Client: How does a nanobody grip a mostly helical surface where greasy side chains lie among charged ones? That is the problem posed by this site on a kinase from Pseudomonadota.

Target: MLIVFSGLPGVGKSSIAKELAKKTSAVYLRIDSAEQAIRCSNVLRDDVGISGYSACCALAKDNLLLGHSVIADCVNPVCWSRDTWMAVATEAGVAGLEVEIICSDLEEHRHRVESRKVDIPGLVLPDWKKVTENEYQPWQRPRIIVDTAGKTLCCCVDELLQHLQTCD

Starting nanobody: QVQLQESGGGLVQPGGSLRLSCAASGSTLNILNIGWYRQDPGKGRELVALIRIADIITYAGSVKGRFTISRDNAKNTVYLEMSSLKPEDTAVYYCNAEKLVRRYRPENFWGQGTQVTVSS

Predicted complex (target, then binder):
Amino acid sequence: MLIVFSGLPGVGKSSIAKELAKKTSAVYLRIDSAEQAIRCSNVLRDDVGISGYSACCALAKDNLLLGHSVIADCVNPVCWSRDTWMAVATEAGVAGLEVEIICSDLEEHRHRVESRKVDIPGLVLPDWKKVTENEYQPWQRPRIIVDTAGKTLCCCVDELLQHLQTCD
Amino acid sequence: QVQLQESGGGLVQPGGSLRLSCAASGSTLNILNIGWYRQDPGKGRELVALIRIADIITYAGSVKGRFTISRDNAKNTVYLEMSSLKPEDTAVYYCNAEKLVRRYRPENFWGQGTQVTVSS
């Protein structure tokens, strides 16, 4: 199964995705990690462009064809990226599950953005202005929504695990 | 910027085959997907086949199993091999590239179109 995360920076998406990967033994693929590694290679003249998505989608397909579940940890702010992940699942012949992580408490979201720490060496995190200026296209289809406002990590992960148990 | 030129359209009998070509020139960096749409008179353009990043391929249900999309990166050319053609495949076929020109904001680039007519 492919599990595709989406959500703005600072909503708690990566913490939930990592904990879910630990509990399910799924392969964890993080766009930010791929992009930072490519950036630090110094082979590019310009920004990373689509190279991180391209690498992660190829690795996801390989692991799905080997019978592994894959968790894709991405912002996925636009339809083209969301559709690309679902096309990976289709081409691999597996179920794809879309999970949107939100934080409905604006002050809690801002606090997380402003106080969170880098867990990828050298990665520059966006400030609140950049997060609020991010284009995030409205969702046009059903997905699992997990709202992190006022909830612990354990609560959010348990909620998501219950959804996965009903998606047999 | 990227420019697209289609070729290979024409008139064929039902059950026949055609190969469409789309030559891409200019700036071809950060193409998110490239492929083919088609349009009947008075209707909107519908997806036919698409090559996405990492060479993930999408087909419209109506053409799956009959059409094959491929590309030759050395020639910057995308192909649509059409077989078992039906009268309902009659349309103008457009090459499209969706290209990332700003972070997260793609733009669409279109060719001039090539006519495919399947006589019944």
């Amino acid at each position: 199964m492919l599990i595709v995360f989406s959500g703005l920076p600072g909503v708690g998406k990566s913490s939930i995705a990592k904990e879910l990967a630990k509990k399910t033994s799924a392969v964890y693929l993080r766009i930010d990690s791929a992009e930072q590694a490519i950036r630090c290679s110094n082979v590019l003249r310009d920004d990373v462009g689509i190279s991180g998505y391209s690498a992660c989608c190829a690795l996801a397909k390989d692991n799905l064809l080997l019978g592994h579940s894959v968790i894709a940890d991405c912002v996925n702010p636009v339809c083209w990226s969301r559709d690309t992940w679902m096309a990976v699942a289709t081409e691999a012949g597996v179920a794809g599950l879309e999970v949107e992580i939100i934080c409905s408490d604006l002050e809690e979201h801002r606090h997380r953005v402003e106080s969170r720490k880098v867990d990828i060496p050298g990665l520059v995190l966006p400030d609140w202005k950049k997060v609020t200026e991010n284009e995030y296209q409205p969702w046009q289809r059903p997905r699992i929504i997990v709202d992190t406002a006022g909830k612990t990590l354990c609560c959010c992960v348990d909620e998501l695990l219950q959804h996965l148990q009903t998606c047999d | 910027q990227v420019q697209l030129q289609e070729s290979g359209g024409g008139l064929v009998q039902p059950g026949g085959s055609l190969r469409l070509s789309c030559a891409a020139s200019g700036s071809t960096l950060n193409i998110l997907n490239i492929g083919w749409y088609r349009q009947d008179p008075g209707k909107g353009r519908e997806l036919v086949a698409l090559i996405r990043i990492a060479d993930i391929i999408t087909y419209a249900g109506s053409v799956k199993g009959r059409f094959t999309i491929s590309r030759d990166n050395a020639k910057n050319t995308v192909y649509l091999e059409m077989s078992s053609l039906k009268p309902e495949d009659t349309a103008v076929y457009y090459c499209n590239a969706e290209k990332l020109v700003r972070r997260y904001r793609p733009e669409n680039f279109w060719g001039q179109g090539t006519q495919v007519t399947v006589s019944s």

Consultant: It has to cover nonpolar surface while leaving charges with either water or a partner. All structures and binding changes here are computed predictions, not measurements. Numbering is sequential along each chain, not by an antibody scheme. Initially, the binder's CDR1 meets target I50 and W80, CDR2 lies against the helices carrying target S54 and A87, and CDR3 reaches target P77, W80 and E135.

Client: If we make L32I and E98M in the binder, do we lose predicted affinity?

Consultant: No, we gain it, and both replacements are carried forward. In CDR1, isoleucine rests against target I50 and W80, as leucine does. In CDR3, a glutamate with no steady partner becomes a methionine that grazes W80. Elsewhere, binder R103 gains a salt bridge to target E35, and backbone hydrogen bonds link binder I57 to target E91 and binder Y104 to target W80. Removing a charge near tryptophan may help, but neither replacement can be credited alone.

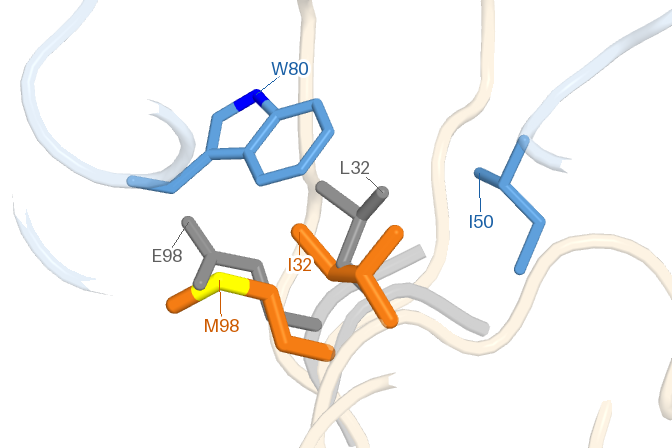
L32I and E98M beside target I50 and W80, with old side chains gray, new ones orange and target residues blue. Here and below, any dashes link polar atoms that lie close in one sampled model; the text goes by what most predictions agree on, which may be fewer bonds.

Client: Is the R105E variant predicted to strengthen or weaken binding?

Consultant: Neither; predicted binding stays about the same, so R105 remains. Reversing this CDR3 charge removes its salt bridge to target E135, and the glutamate finds no lasting partner. That bridge apparently contributes little, perhaps because water competes well for both charges.

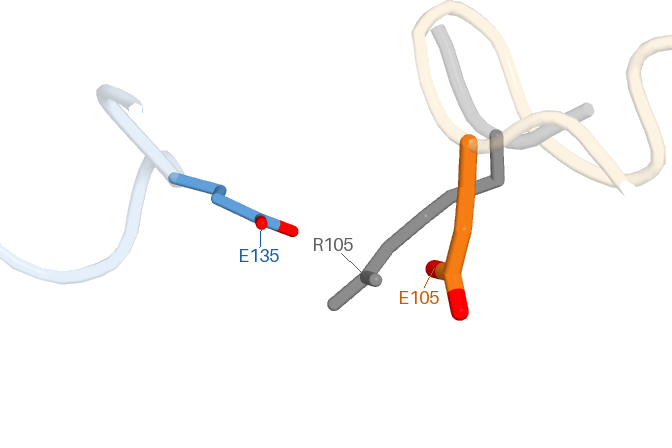
R105E with target E135.

Client: Is modelled binding better after I56W, or not?

Consultant: It is far worse, and I56 stays. This CDR2 isoleucine fits against target K61, A87, V88 and E91. Tryptophan loses A87, while binder R52 also leaves A87 and binder A54 separates from target C57 and A58. The large ring probably props the loop away from the helices.

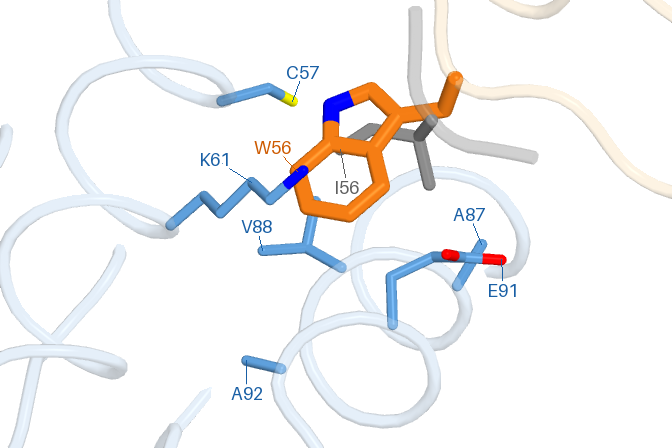
I56W among target C57, K61, A87, V88, E91 and A92.

Client: Describe how the variant with I53Q and Y104F is expected to bind compared with the best design so far.

Consultant: It is expected to bind more weakly, so neither is kept. In CDR2, glutamine retains target T84 and reaches I50, but gives up isoleucine's packing against target Y53 and S54. In CDR3, phenylalanine preserves the ring's contacts with target Y53, P77, V78 and W80, but lacks the hydroxyl that hydrogen-bonds to Y53. A polar amide may suit that helical face poorly, though this pair cannot separate the effects.

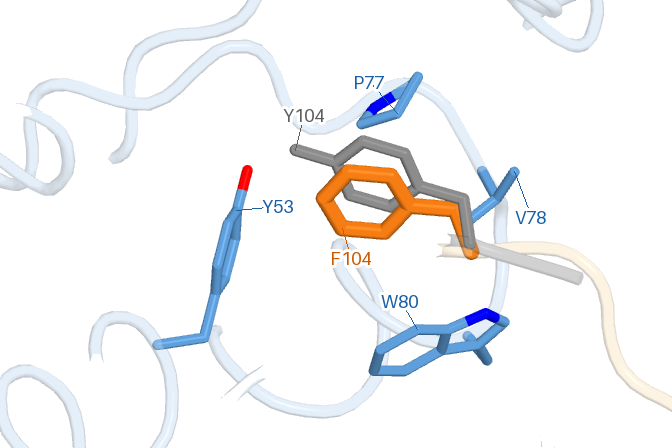
Y104F against target Y53, P77, V78 and W80.

Client: Is the target predicted to be bound less tightly after L100H?

Consultant: No, about equally tightly, and the leucine is retained. It spans target I50 and W80 from CDR3, whereas histidine lies against G49 and I50. Binder M98 settles onto target W80, possibly offsetting the loss of binder R103's salt bridge and binder Y104's backbone hydrogen bond.

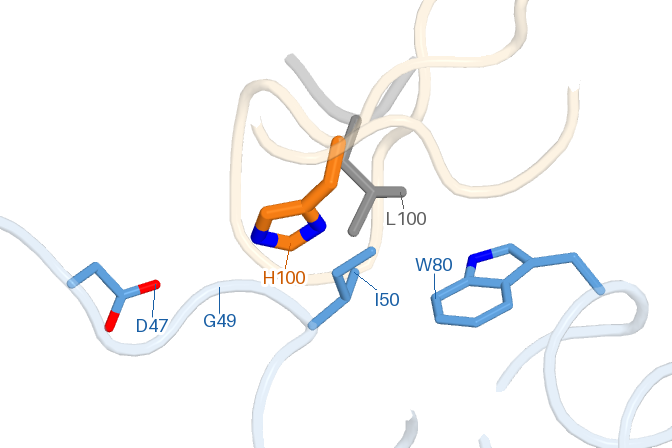
L100H near target D47, G49, I50 and W80.

Client: Do I31R and A54L make this a weaker binder in the predictions?

Consultant: Yes, much weaker, and both are dropped. Binder I31 in CDR1 only brushes target I50, and arginine holds no steady contact. Binder A54 in CDR2 nestles against target S54, C57 and A58; leucine loses S54. Binder N30 also loses its hydrogen bond to the target I50 backbone, and binder I32 leaves target W80, suggesting that both loops are disturbed.

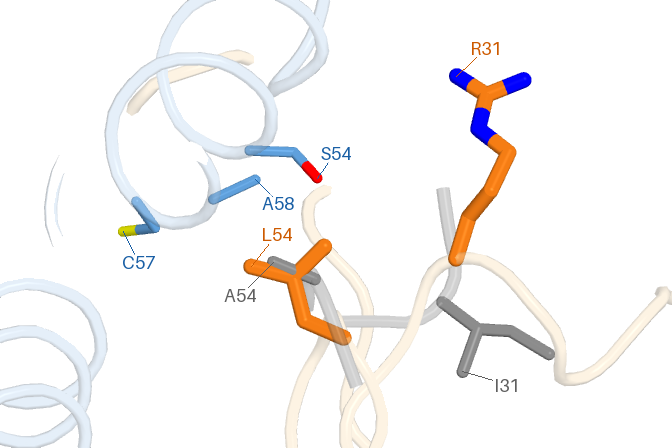
A54L and I31R, with target S54, C57 and A58.

Client: If we make A54L alone, do we lose predicted affinity?

Consultant: Yes, it falls, so alanine stays. Leucine again loses target S54, and the backbone hydrogen bond from binder I57 to target E91 disappears, as it does in the paired variant. There seems to be room for only a small side chain against this helix. The decline is smaller than with the pair, implying that I31R adds harm in that setting.

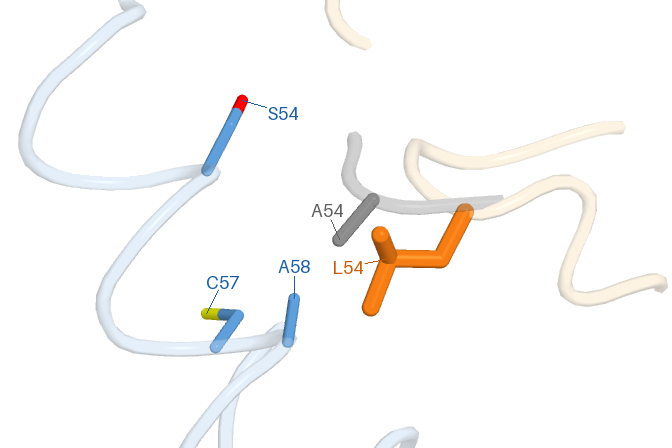
A54L facing target S54, C57 and A58.

Client: Is the variant with I31F and T58M predicted to strengthen or weaken binding?

Consultant: It is predicted to weaken it, and is set aside. Phenylalanine in CDR1 skims target I50 just as isoleucine does, while methionine in CDR2 loses threonine's faint contact with target A87. Neither larger side chain adds packing of its own. The link from binder I57 to target E91 is lost again, which may matter, but the responsible replacement is unclear.

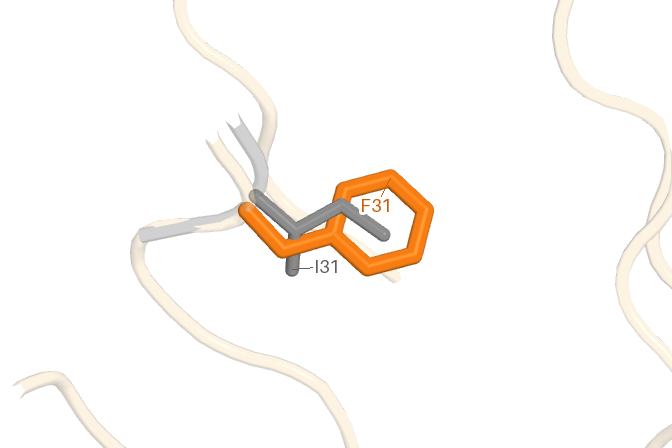
I31F, with no target residue close enough to be drawn.

Client: Is computed binding better after P106S, or not?

Consultant: Better, yes, and this becomes the best design so far. Proline in CDR3 lies against target W80, which serine only grazes. However, binder M98 now packs against W80, binder I53 against target I50, and binder L100 against target G49. Freeing the backbone from proline's ring may let other residues seat more closely. The gain comes despite losing the bridge from binder R105 to target E135.

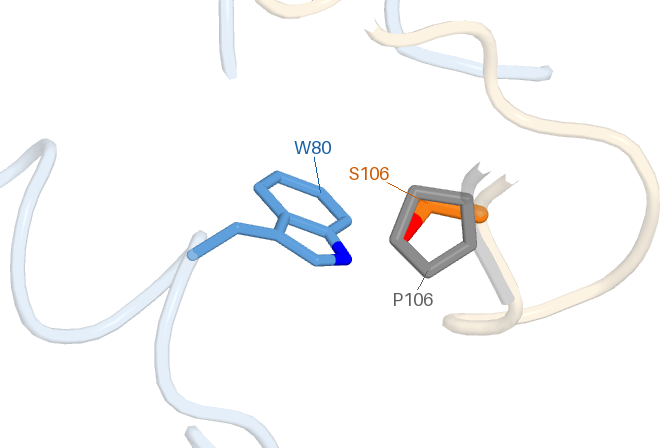
P106S beside target W80.

Client: How is the variant with I31L and Y104F expected to bind compared with that design?

Consultant: About as well, by prediction, so neither is adopted. Leucine, like isoleucine, makes only glancing contact with target I50. Phenylalanine still covers target Y53, P77 and V78, without the hydrogen bonds to Y53 and W80. The hydroxyl therefore looks dispensable, which points toward I53Q as the earlier problem, although the backgrounds differ.

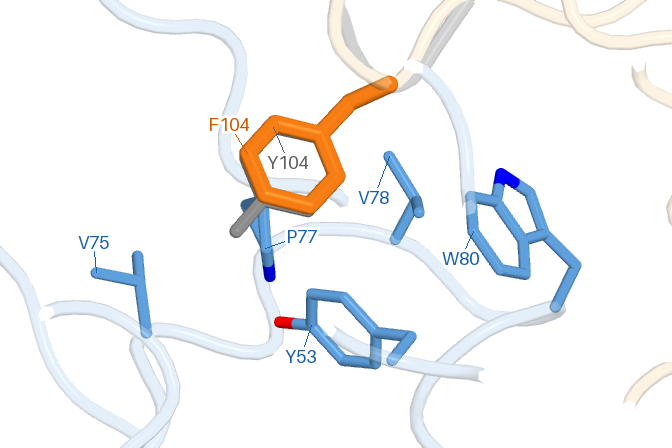
Y104F among target Y53, V75, P77, V78 and W80.

Client: Will the modelled target be bound less tightly after D55N?

Consultant: No, about equally tightly, and the replacement is not kept. Aspartate and asparagine at this CDR2 position both sit at the fringe of target E91. Removing a negative charge near glutamate could ease repulsion, but this contact seems too marginal to matter.

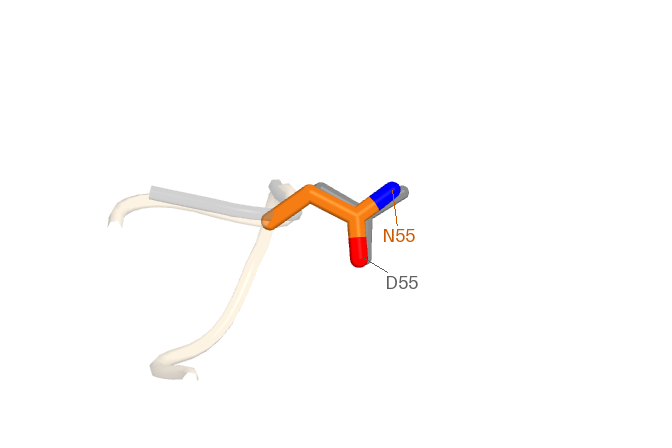
D55N, with no target residue near enough to appear.

Client: Do I32W and I53S make this a weaker predicted binder?

Consultant: Yes, far weaker, so both isoleucines stay. Binder I32 normally meets target W80, and binder I53 covers target I50, Y53, S54 and W80. The variant cannot be placed reliably on the target, so its contacts are unknown. Adding bulk at one position while stripping nonpolar surface from the other plausibly spoils the central fit, but their shares cannot be separated.

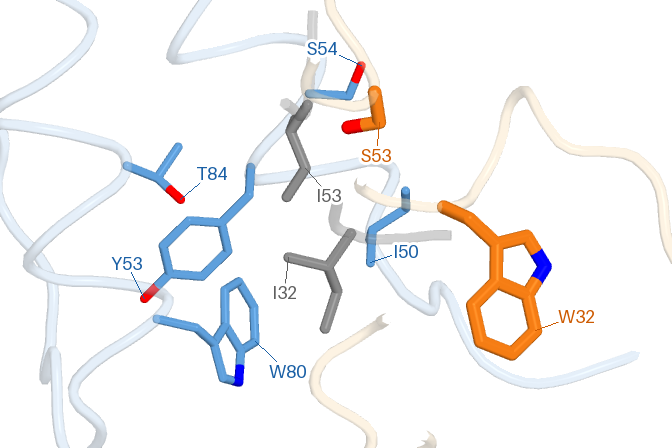
I32W and I53S laid onto the earlier design's pose, with target I50, Y53, S54, W80 and T84.

Client: If we make I57F, do we lose predicted affinity?

Consultant: No, it holds about level, and the design keeps I57. With either side chain, this CDR2 residue hydrogen-bonds to target E91 through its backbone. That probably explains why an aromatic ring is tolerated here, whereas tryptophan is costly at neighbouring position 56, where the side chain does the packing.

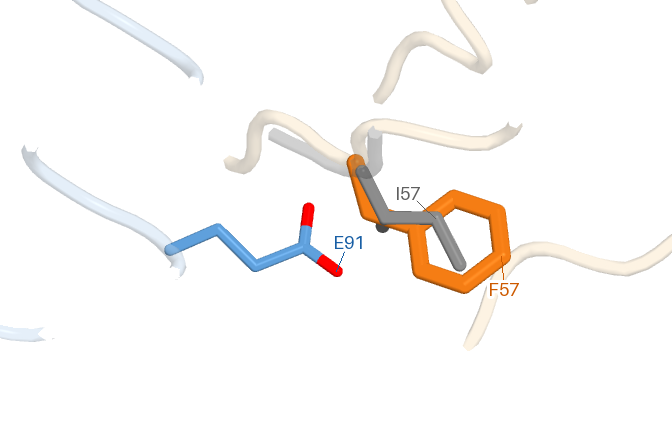
I57F with target E91.

Client: Is the variant with L100V and Y104L predicted to strengthen or weaken binding?

Consultant: Neither; predicted binding is about unchanged, and the pair is left out. The shorter valine gives up leucine's packing against target G49, I50 and W80, only brushing the latter two. Leucine at binder position 104 loses target Y53 but lies against P77, V78 and W80. Nonpolar coverage of that patch may be enough without an aromatic ring.

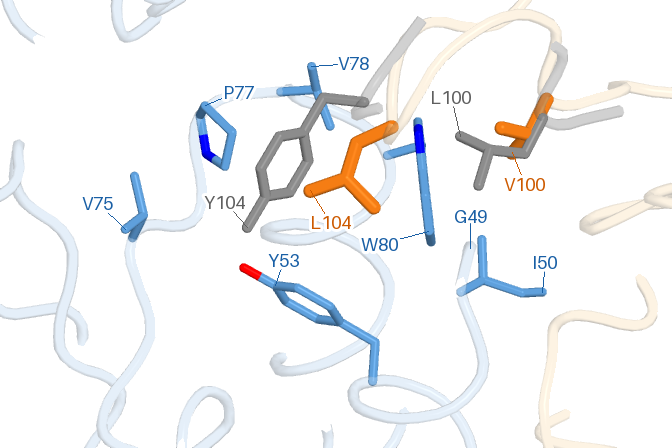
L100V and Y104L with target G49, I50, Y53, P77, V78 and W80.

Client: Is modelled binding better after D55H and L100E, or not?

Consultant: It is better, and both are carried forward. Histidine, like aspartate, scarcely reaches target E91. Glutamate keeps leucine's contact with target I50, presumably through its methylene groups, but leaves G49 and W80. Binder R103 gains a hydrogen bond to the backbone of target G49. The new negative charge might help orient that arginine, though neither replacement is tested alone.

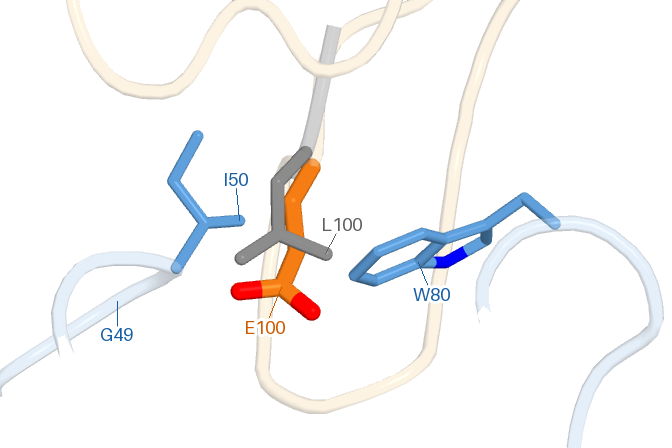
L100E beside target G49, I50 and W80.

Client: Describe how the R103S variant is expected to bind compared with the best design so far.

Consultant: It is expected to bind more weakly, so arginine stays. From CDR3, it reaches both the carboxylate of target E35 and the backbone of G49, while the short serine makes no lasting contact. Binder N30 also loses its hydrogen bond to target I50, and binder Y104 leaves target Y53. The arginine appears to secure this side of the interface.

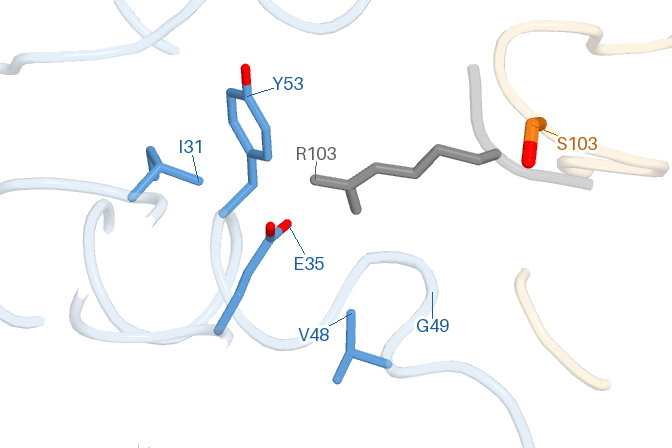
R103S near target I31, E35, V48, G49 and Y53.

Client: Which design comes out best overall?

Consultant: The one carrying L32I, D55H, E98M, L100E and P106S. It is predicted to bind far better than the start, with a confidently modelled interface.

Final nanobody: QVQLQESGGGLVQPGGSLRLSCAASGSTLNIINIGWYRQDPGKGRELVALIRIAHIITYAGSVKGRFTISRDNAKNTVYLEMSSLKPEDTAVYYCNAMKEVRRYRSENFWGQGTQVTVSS

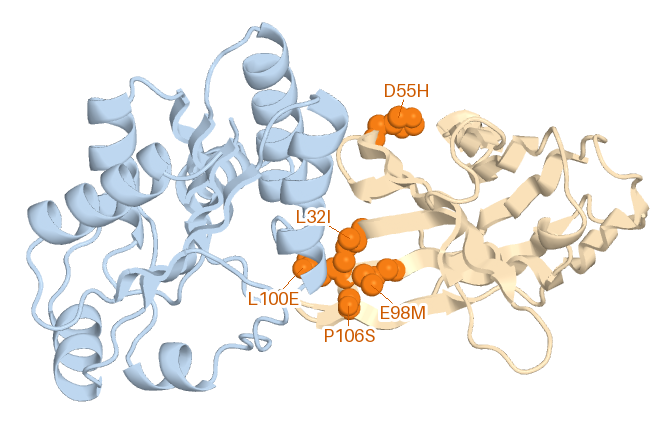
The whole final complex, with the target pale blue, the binder pale orange and side chains that differ from the start as orange spheres.

Client: What does this target want from a binder?

Consultant: The predictions favor compact nonpolar side chains in CDR2: binder I53 against target I50, Y53, S54 and T84, a small A54 against target C57 and A58, and I56 against target A87, V88 and E91. Binder I32 and M98 cover target W80. Binder position 104 covers target P77 and V78 with tyrosine, though phenylalanine and leucine each appear in a variant that holds level.

Around that core, they favor binder R103 reaching target E35 and G49, with hydrogen bonds from binder N30 to the target I50 backbone and from the binder I57 backbone to target E91. Serine is preferred to proline at binder position 106, while positions 55, 57, 100 and 105 tolerate change. They argue against extra bulk at binder 54 or 56, against shortening R103 to serine and, on evidence from paired replacements only, against arginine at 31 or a polar side chain at 53.